# Substitutions in a minibinder against a Capnocytophaga polysaccharide export protein

Target sequence: MPLYQVTVSRTVASNGIRLEPGMQVVIPTQTTTNPVSVNGGKDVIAVFQRVYGINISSIFQTLGAVLKVVKIG

Starting binder sequence: SEEERILAEVEALVRKVFPNVTATLESIEKDGEYRLYRFRASDGDAIQVLVLVRGGKIVKLLLAYAKPEYESSMENLIEALQ

Folding the sequences together gives this model.
Amino acid sequence: MPLYQVTVSRTVASNGIRLEPGMQVVIPTQTTTNPVSVNGGKDVIAVFQRVYGINISSIFQTLGAVLKVVKIG
Amino acid sequence: SEEERILAEVEALVRKVFPNVTATLESIEKDGEYRLYRFRASDGDAIQVLVLVRGGKIVKLLLAYAKPEYESSMENLIEALQ
């Protein structure tokens, strides 16, 4: 089961959305593909909404340098 | 026992993801085949590990690290995993 660690690496404050460094999720994927780069990042967006109550979809295209992704499994 | 083995796997994941953080288990919640392990990190933040266990194996999981104000209910974490 491939696992990806997605970490916010720096503060974002944009469009009423605040992300803080160290916010971090580890999510499973069905493939070995980076979940930030597939399907417009829908799995990452959904997890942030469910876990943190934050809808990052409106700024997601700007988060490429902010979200660090590491395959850990 | 199965419970001990699953906990050990969860603890190993937490140490792998957070090698510089001391995490203390605060609670284990169960809902059907789901188990939620709640840890408190040494800096006061929450580490939440939700697992789905079938046939004695973890078949799905979600880990979230958050400041205390962002801690999630078990129900929300289950929805995130689906």

The target is a polysaccharide export outer membrane protein from Capnocytophaga, or possibly one domain of it. The site includes a strand running from G22 to P28, a helical patch with V47, R50, V51 and Y52, and surrounding residues such as L3, Q5, R18, E20 and I72.

All structures and binding outcomes here are predictions, with no laboratory measurement behind them. Each mutant of the 82-residue binder is made from, and compared with, the incumbent: the best design so far.

## The binder's helices, fourth strand and loops

What happens with L13→I in the first helix and L77→Q in the second?

Prediction: Computed binding goes down, and the starting design remains the incumbent. Neither design can be placed reliably on the target, so contacts cannot explain the drop.

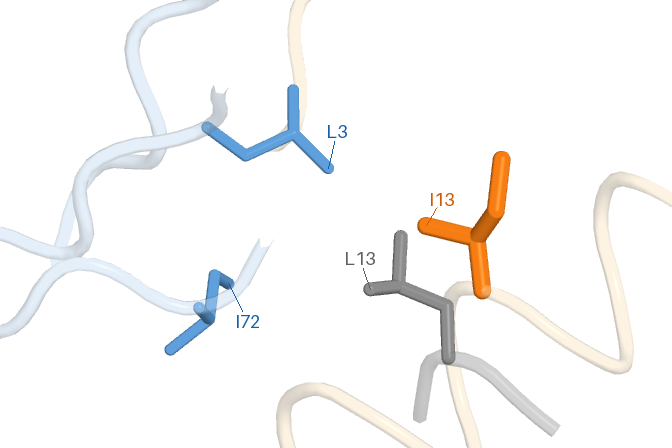
Binder L13→I is shown with target L3 and I72, with the old side chain gray, the new one orange and target residues blue. Each close-up shows one of several predicted models, with close polar atoms joined by dashes; the text follows the consensus of the predictions, so the two can differ.

How does A66→V, in the fourth strand, fare?

Prediction: It lowers computed binding and is discarded. Valine adds branched bulk, but the binding arrangement is too uncertain to tell whether crowding is the cause.

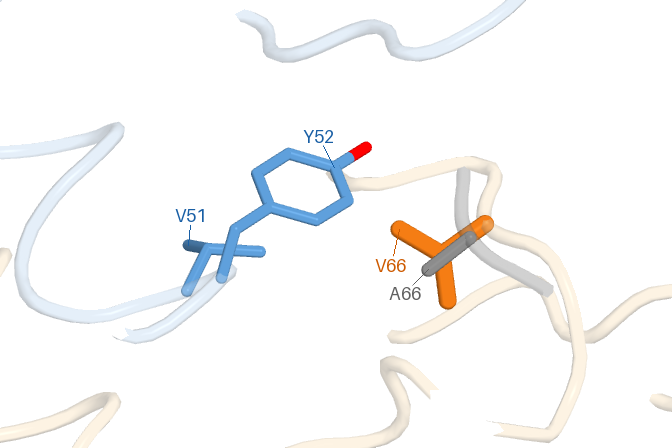
Binder A66→V appears with target V51 and Y52.

What follows from pairing Y70→E, in a loop, with L77→W?

Prediction: Computed binding falls, so neither is kept. The loop trades a ring for a negative charge and the second helix gains a large ring, but there is no dependable model of their contacts.

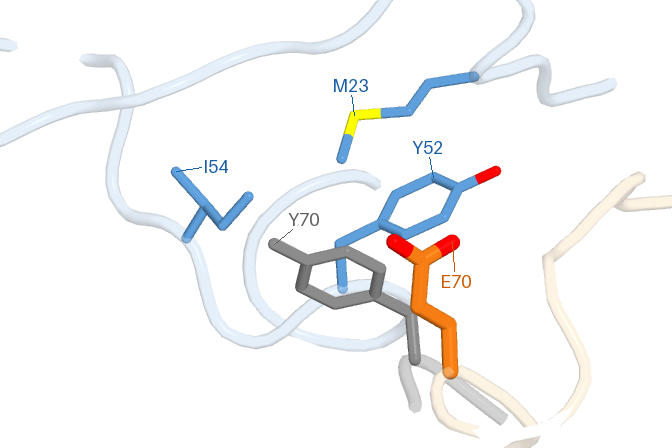
Binder Y70→E is drawn with target M23, Y52 and I54.

Which way does Y65→W, in the fourth strand, move computed binding?

Prediction: Down, so tyrosine stays. Tryptophan is also aromatic but is larger and lacks the hydroxyl. With the binder's placement unresolved, it is unclear which difference matters.

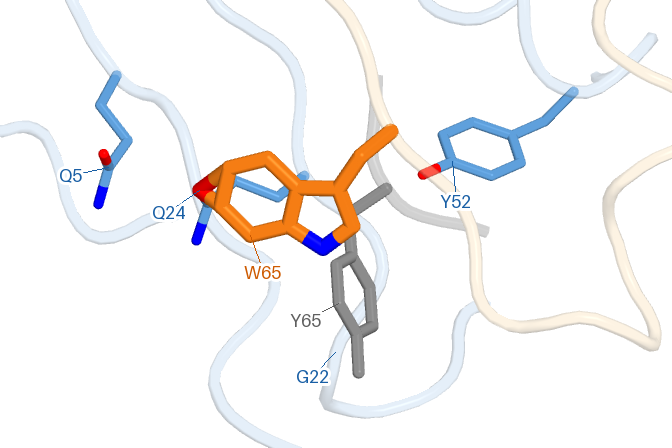
Binder Y65→W is shown with target Q5, G22, Q24 and Y52.

What if the loop substitution K67→T accompanies L77→W?

Prediction: The mutant has lower computed binding and is set aside. It loses a positive charge and gains bulk, with no trustworthy contacts to interpret. Both W77 mutants carry a second substitution, so tryptophan alone cannot be blamed.

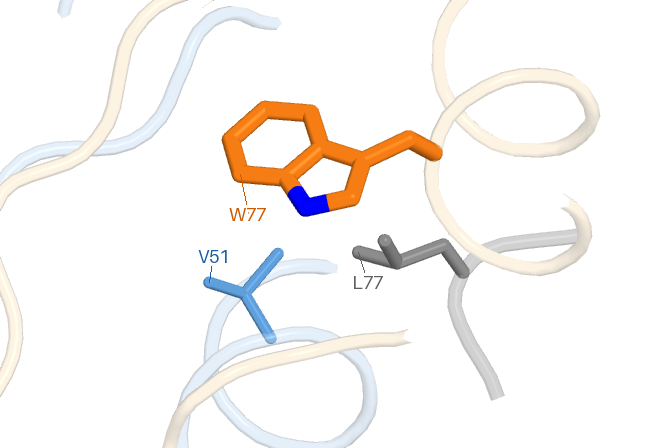
Binder L77→W appears with target V51.

What does E69→G do in the same loop?

Prediction: Computed binding goes down, and E69 stays. Glycine removes a charge and may loosen the loop, an inference from general chemistry because the complex remains uncertain.

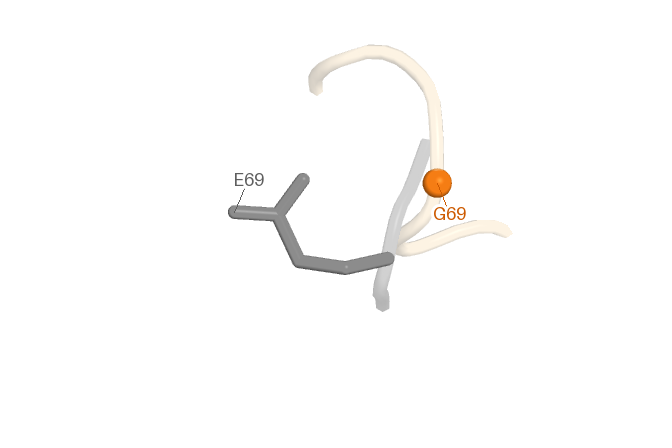
Binder E69→G is shown with no target residue near enough to draw.

How does N76→T, in the second helix, compare with the incumbent?

Prediction: Its computed binding is lower, so it is dropped. Threonine branches close to the backbone, which can be awkward in a helix, but no reliable contacts support an explanation.

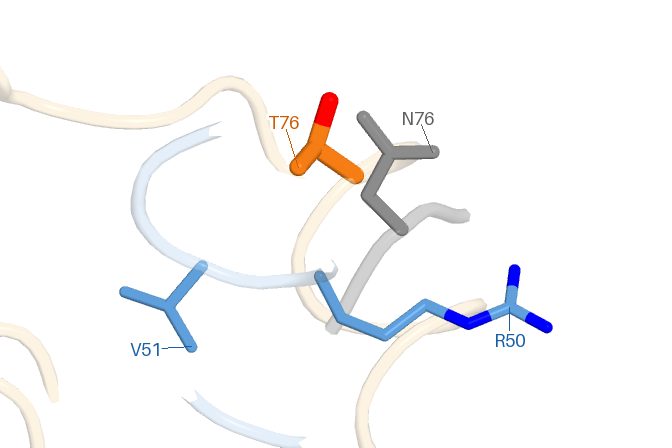
Binder N76→T is drawn with target R50 and V51.

What comes of Y65→L in the fourth strand with E79→D in the second helix?

Prediction: Computed binding declines, leaving the starting design in place. One substitution removes a ring and the other shortens an acidic side chain. How either meets the target is unresolved.

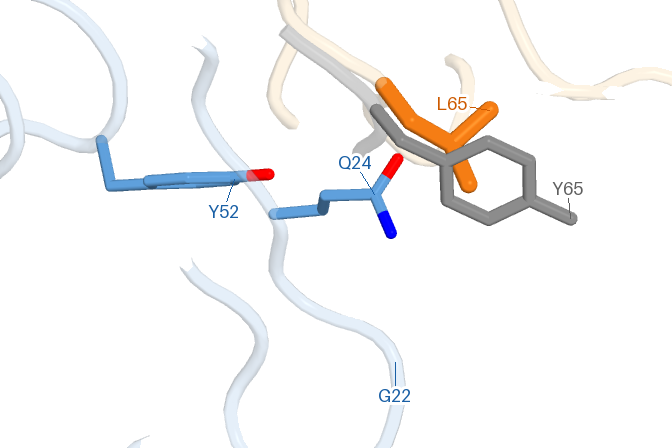
Binder Y65→L appears with target G22, Q24 and Y52.

## The first helix and its adjoining loop

What happens when L13→I is combined with the loop substitution F18→L?

Prediction: Computed binding goes up sharply, and this mutant becomes the incumbent. The binder now has a well-defined position on the target. Yet I13 makes no consistent contact and L18 only grazes target Q24, so direct contacts do not explain the gain. The pair may act through the binder's internal packing, and this mutant cannot separate their contributions.

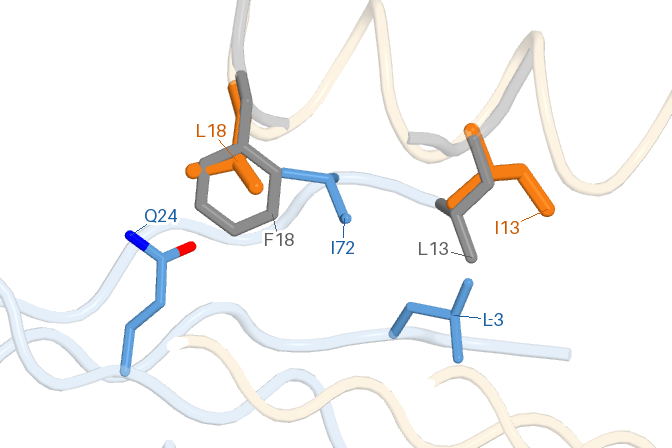
Binder F18→L and L13→I are shown with target L3, Q24 and I72.

What is the effect of V17→E, in the first helix?

Prediction: Computed binding drops steeply, and V17 is retained. Valine rests against target V26 while its backbone hydrogen-bonds to target Q5. With glutamate, the binder's placement becomes uncertain, plausibly because a charge is costly to bury against a nonpolar side chain.

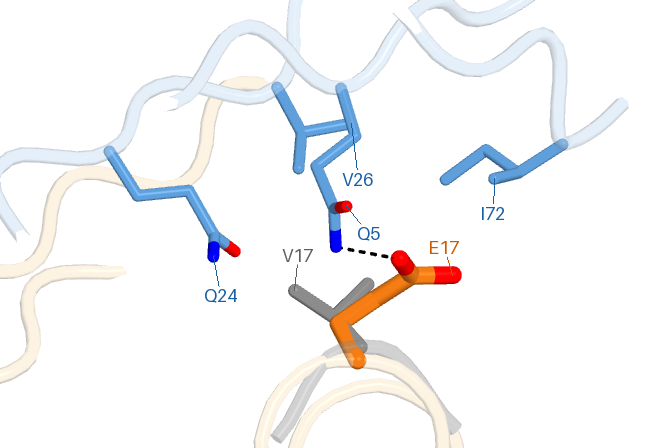
Binder V17→E is drawn with target Q5, Q24, V26 and I72.

## From the fourth strand to the second helix

How does the loop substitution Y70→R fare?

Prediction: Computed binding rises, and R70 joins I13 and L18 in the incumbent. Tyrosine hydrogen-bonds to target E20 and lies against target M23, Y52 and I54. Arginine keeps the M23 and Y52 contacts, forms a salt bridge with E20 and hydrogen-bonds to the backbone of target R18. Its long stem and charged tip seem to suit a nonpolar patch bordered by an acid.

Elsewhere, binder K67 gives up its own salt bridge to target E20, while binder V17 and Y65 gain packing against target Q5 and G22, respectively.

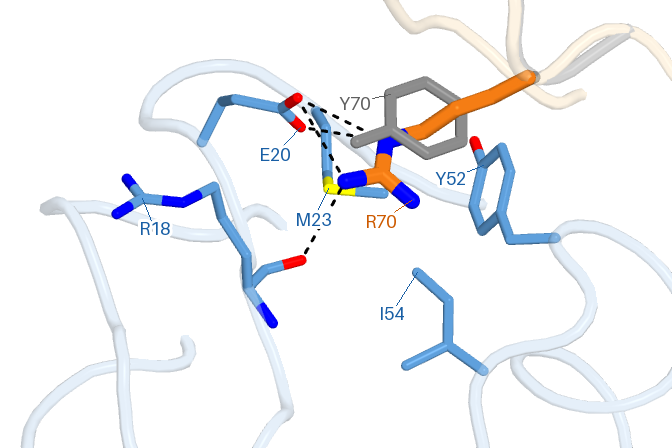
Binder Y70→R appears with target R18, E20, M23, Y52 and I54.

What does L81→S do near the end of the second helix?

Prediction: It brings computed binding down and is not kept. Leucine sits against target P28, whereas the small, polar serine makes no lasting contact. The salt bridge from binder E79 to target R50 also disappears, suggesting that leucine helps seat this end of the helix.

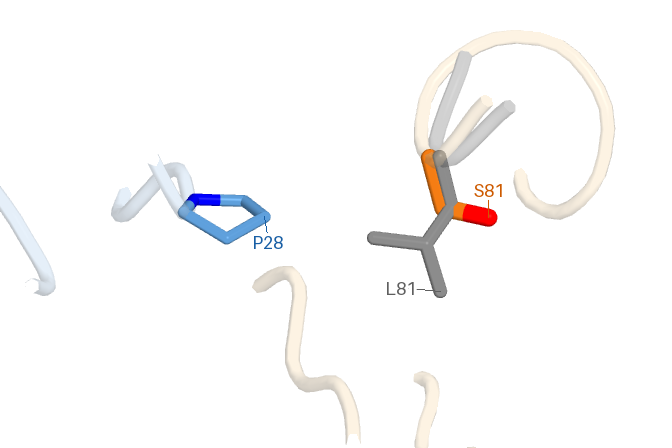
Binder L81→S is shown with target P28.

What about S72→Y, in the loop before that helix?

Prediction: Computed binding goes far down, so S72 stays. Serine nestles against target V51 and hydrogen-bonds to its backbone. The mutant has no dependable placement, probably because a tyrosine ring cannot fit so close an approach.

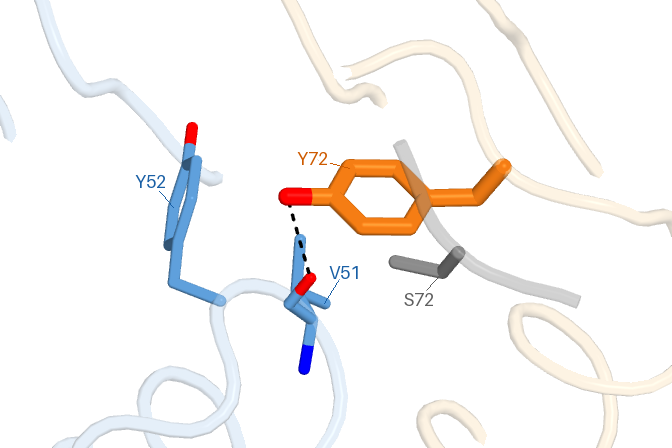
Binder S72→Y is drawn with target V51 and Y52.

How do Y65→N and E79→L fare together?

Prediction: Computed binding decreases, and the incumbent is unchanged. N65 preserves the backbone hydrogen bonds to target Q24 and Y52 but loses tyrosine's packing against target G22 and Q24. L79 still touches target R50 but cannot form glutamate's salt bridge. Binder A64 and A66 also lose contact with target Y52 and M23, respectively. Either substitution, or both, could account for the decrease.

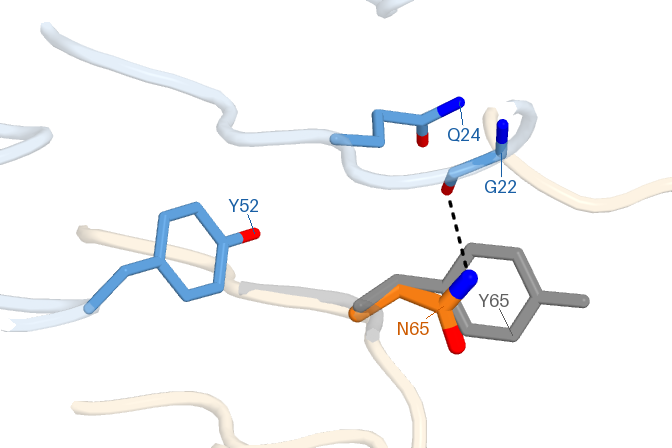
Binder Y65→N appears with target G22, Q24 and Y52.

What results from N76→W with L77→S, neighbors in the second helix?

Prediction: Computed binding falls heavily, and both are discarded. In the incumbent, N76 only brushes target R50, while L77 presses against target V51. The mutant cannot be positioned with confidence. Added bulk, the loss of a nonpolar contact, or both may be responsible.

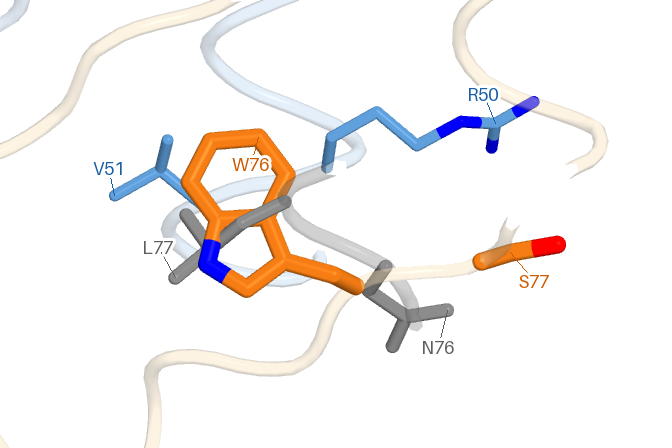
Binder N76→W and L77→S are shown with target R50 and V51.

## Along the target's strand

What happens with L18→F, which restores the starting residue in that loop?

Prediction: Computed binding goes down by a wide margin, so L18 is kept. Leucine has only a glancing contact with target Q24, yet phenylalanine leaves the binder without a clear placement. Because I13 is still present, this mutant shows that position 18 matters in its own right. The larger ring may disturb the binder's packing, though the contacts do not establish this.

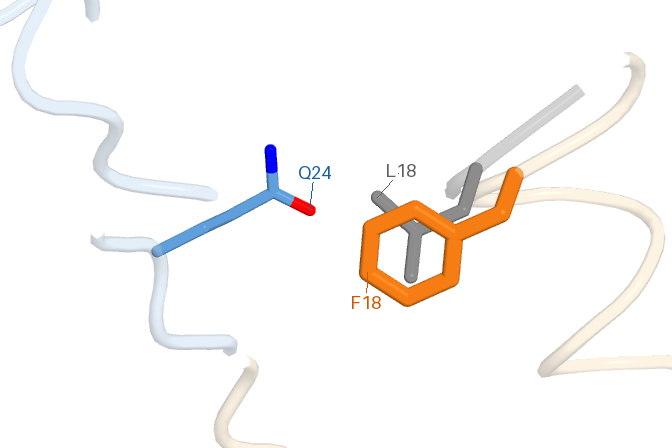
Binder L18→F is drawn with target Q24.

What is the effect of K60→S, in the fourth strand?

Prediction: Computed binding goes up, and S60 is carried forward. Lysine only skims target M1, and serine is in similarly faint contact with target M1 and P28. That difference hardly explains the gain, although removing a long, charged side chain may ease the approach to these nonpolar residues.

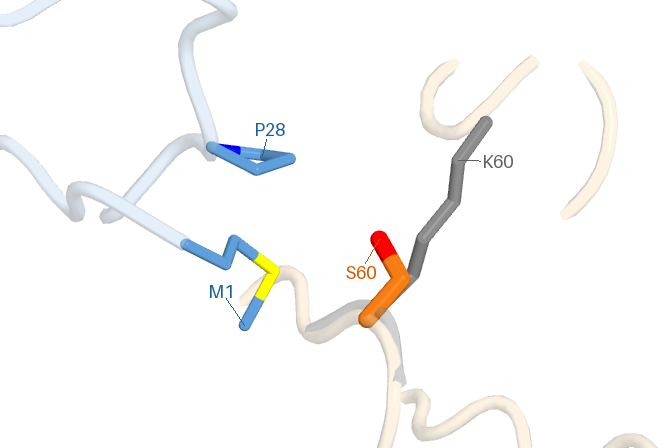
Binder K60→S appears with target M1 and P28.

## The whole interface

The best design overall carries L13→I, F18→L, K60→S and Y70→R. Its computed binding is far above that of the starting design, and its interface is modelled with confidence.

Final binder sequence: SEEERILAEVEAIVRKVLPNVTATLESIEKDGEYRLYRFRASDGDAIQVLVLVRGGKIVSLLLAYAKPERESSMENLIEALQ

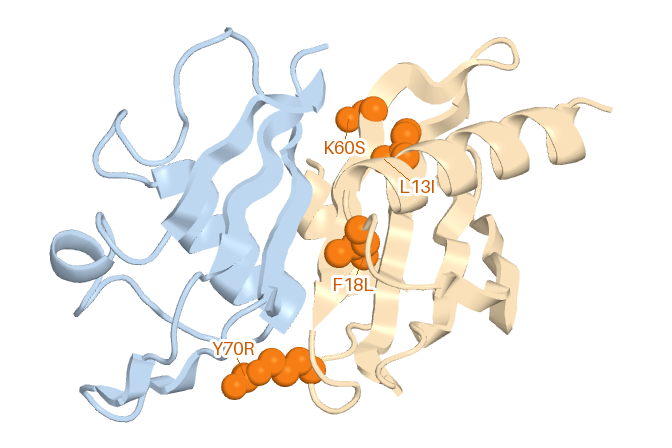
The whole final complex is shown with the target pale blue, the binder pale orange and side chains that differ from the start as orange spheres.

The predictions favor a binder that pairs strand to strand with this target, with the backbones of binder L63 and Y65 hydrogen-bonded to those of target V26 and Q24. Nonpolar side chains surround that pairing: binder L61 meets target L3, binder L62 meets target V47 and V51, and the binder's small A64 and A66 meet target Y52. Tyrosine appears best at 65, although only tryptophan is compared with it alone.

Beyond the strand, the predictions favor nonpolar residues at binder positions 17 and 81, against target V26 and P28, and probably leucine at 77, against target V51. They favor arginine at 70 for target E20 and a small hydrogen-bonding residue at 72. Glutamate at 79 complements target R50, though its contribution is not isolated. Leucine at 18 and serine at 60 are preferred despite little direct contact.

The predicted liabilities to avoid are a negative charge at 17, an aromatic ring at 18 or 72, and a small polar residue in place of L81.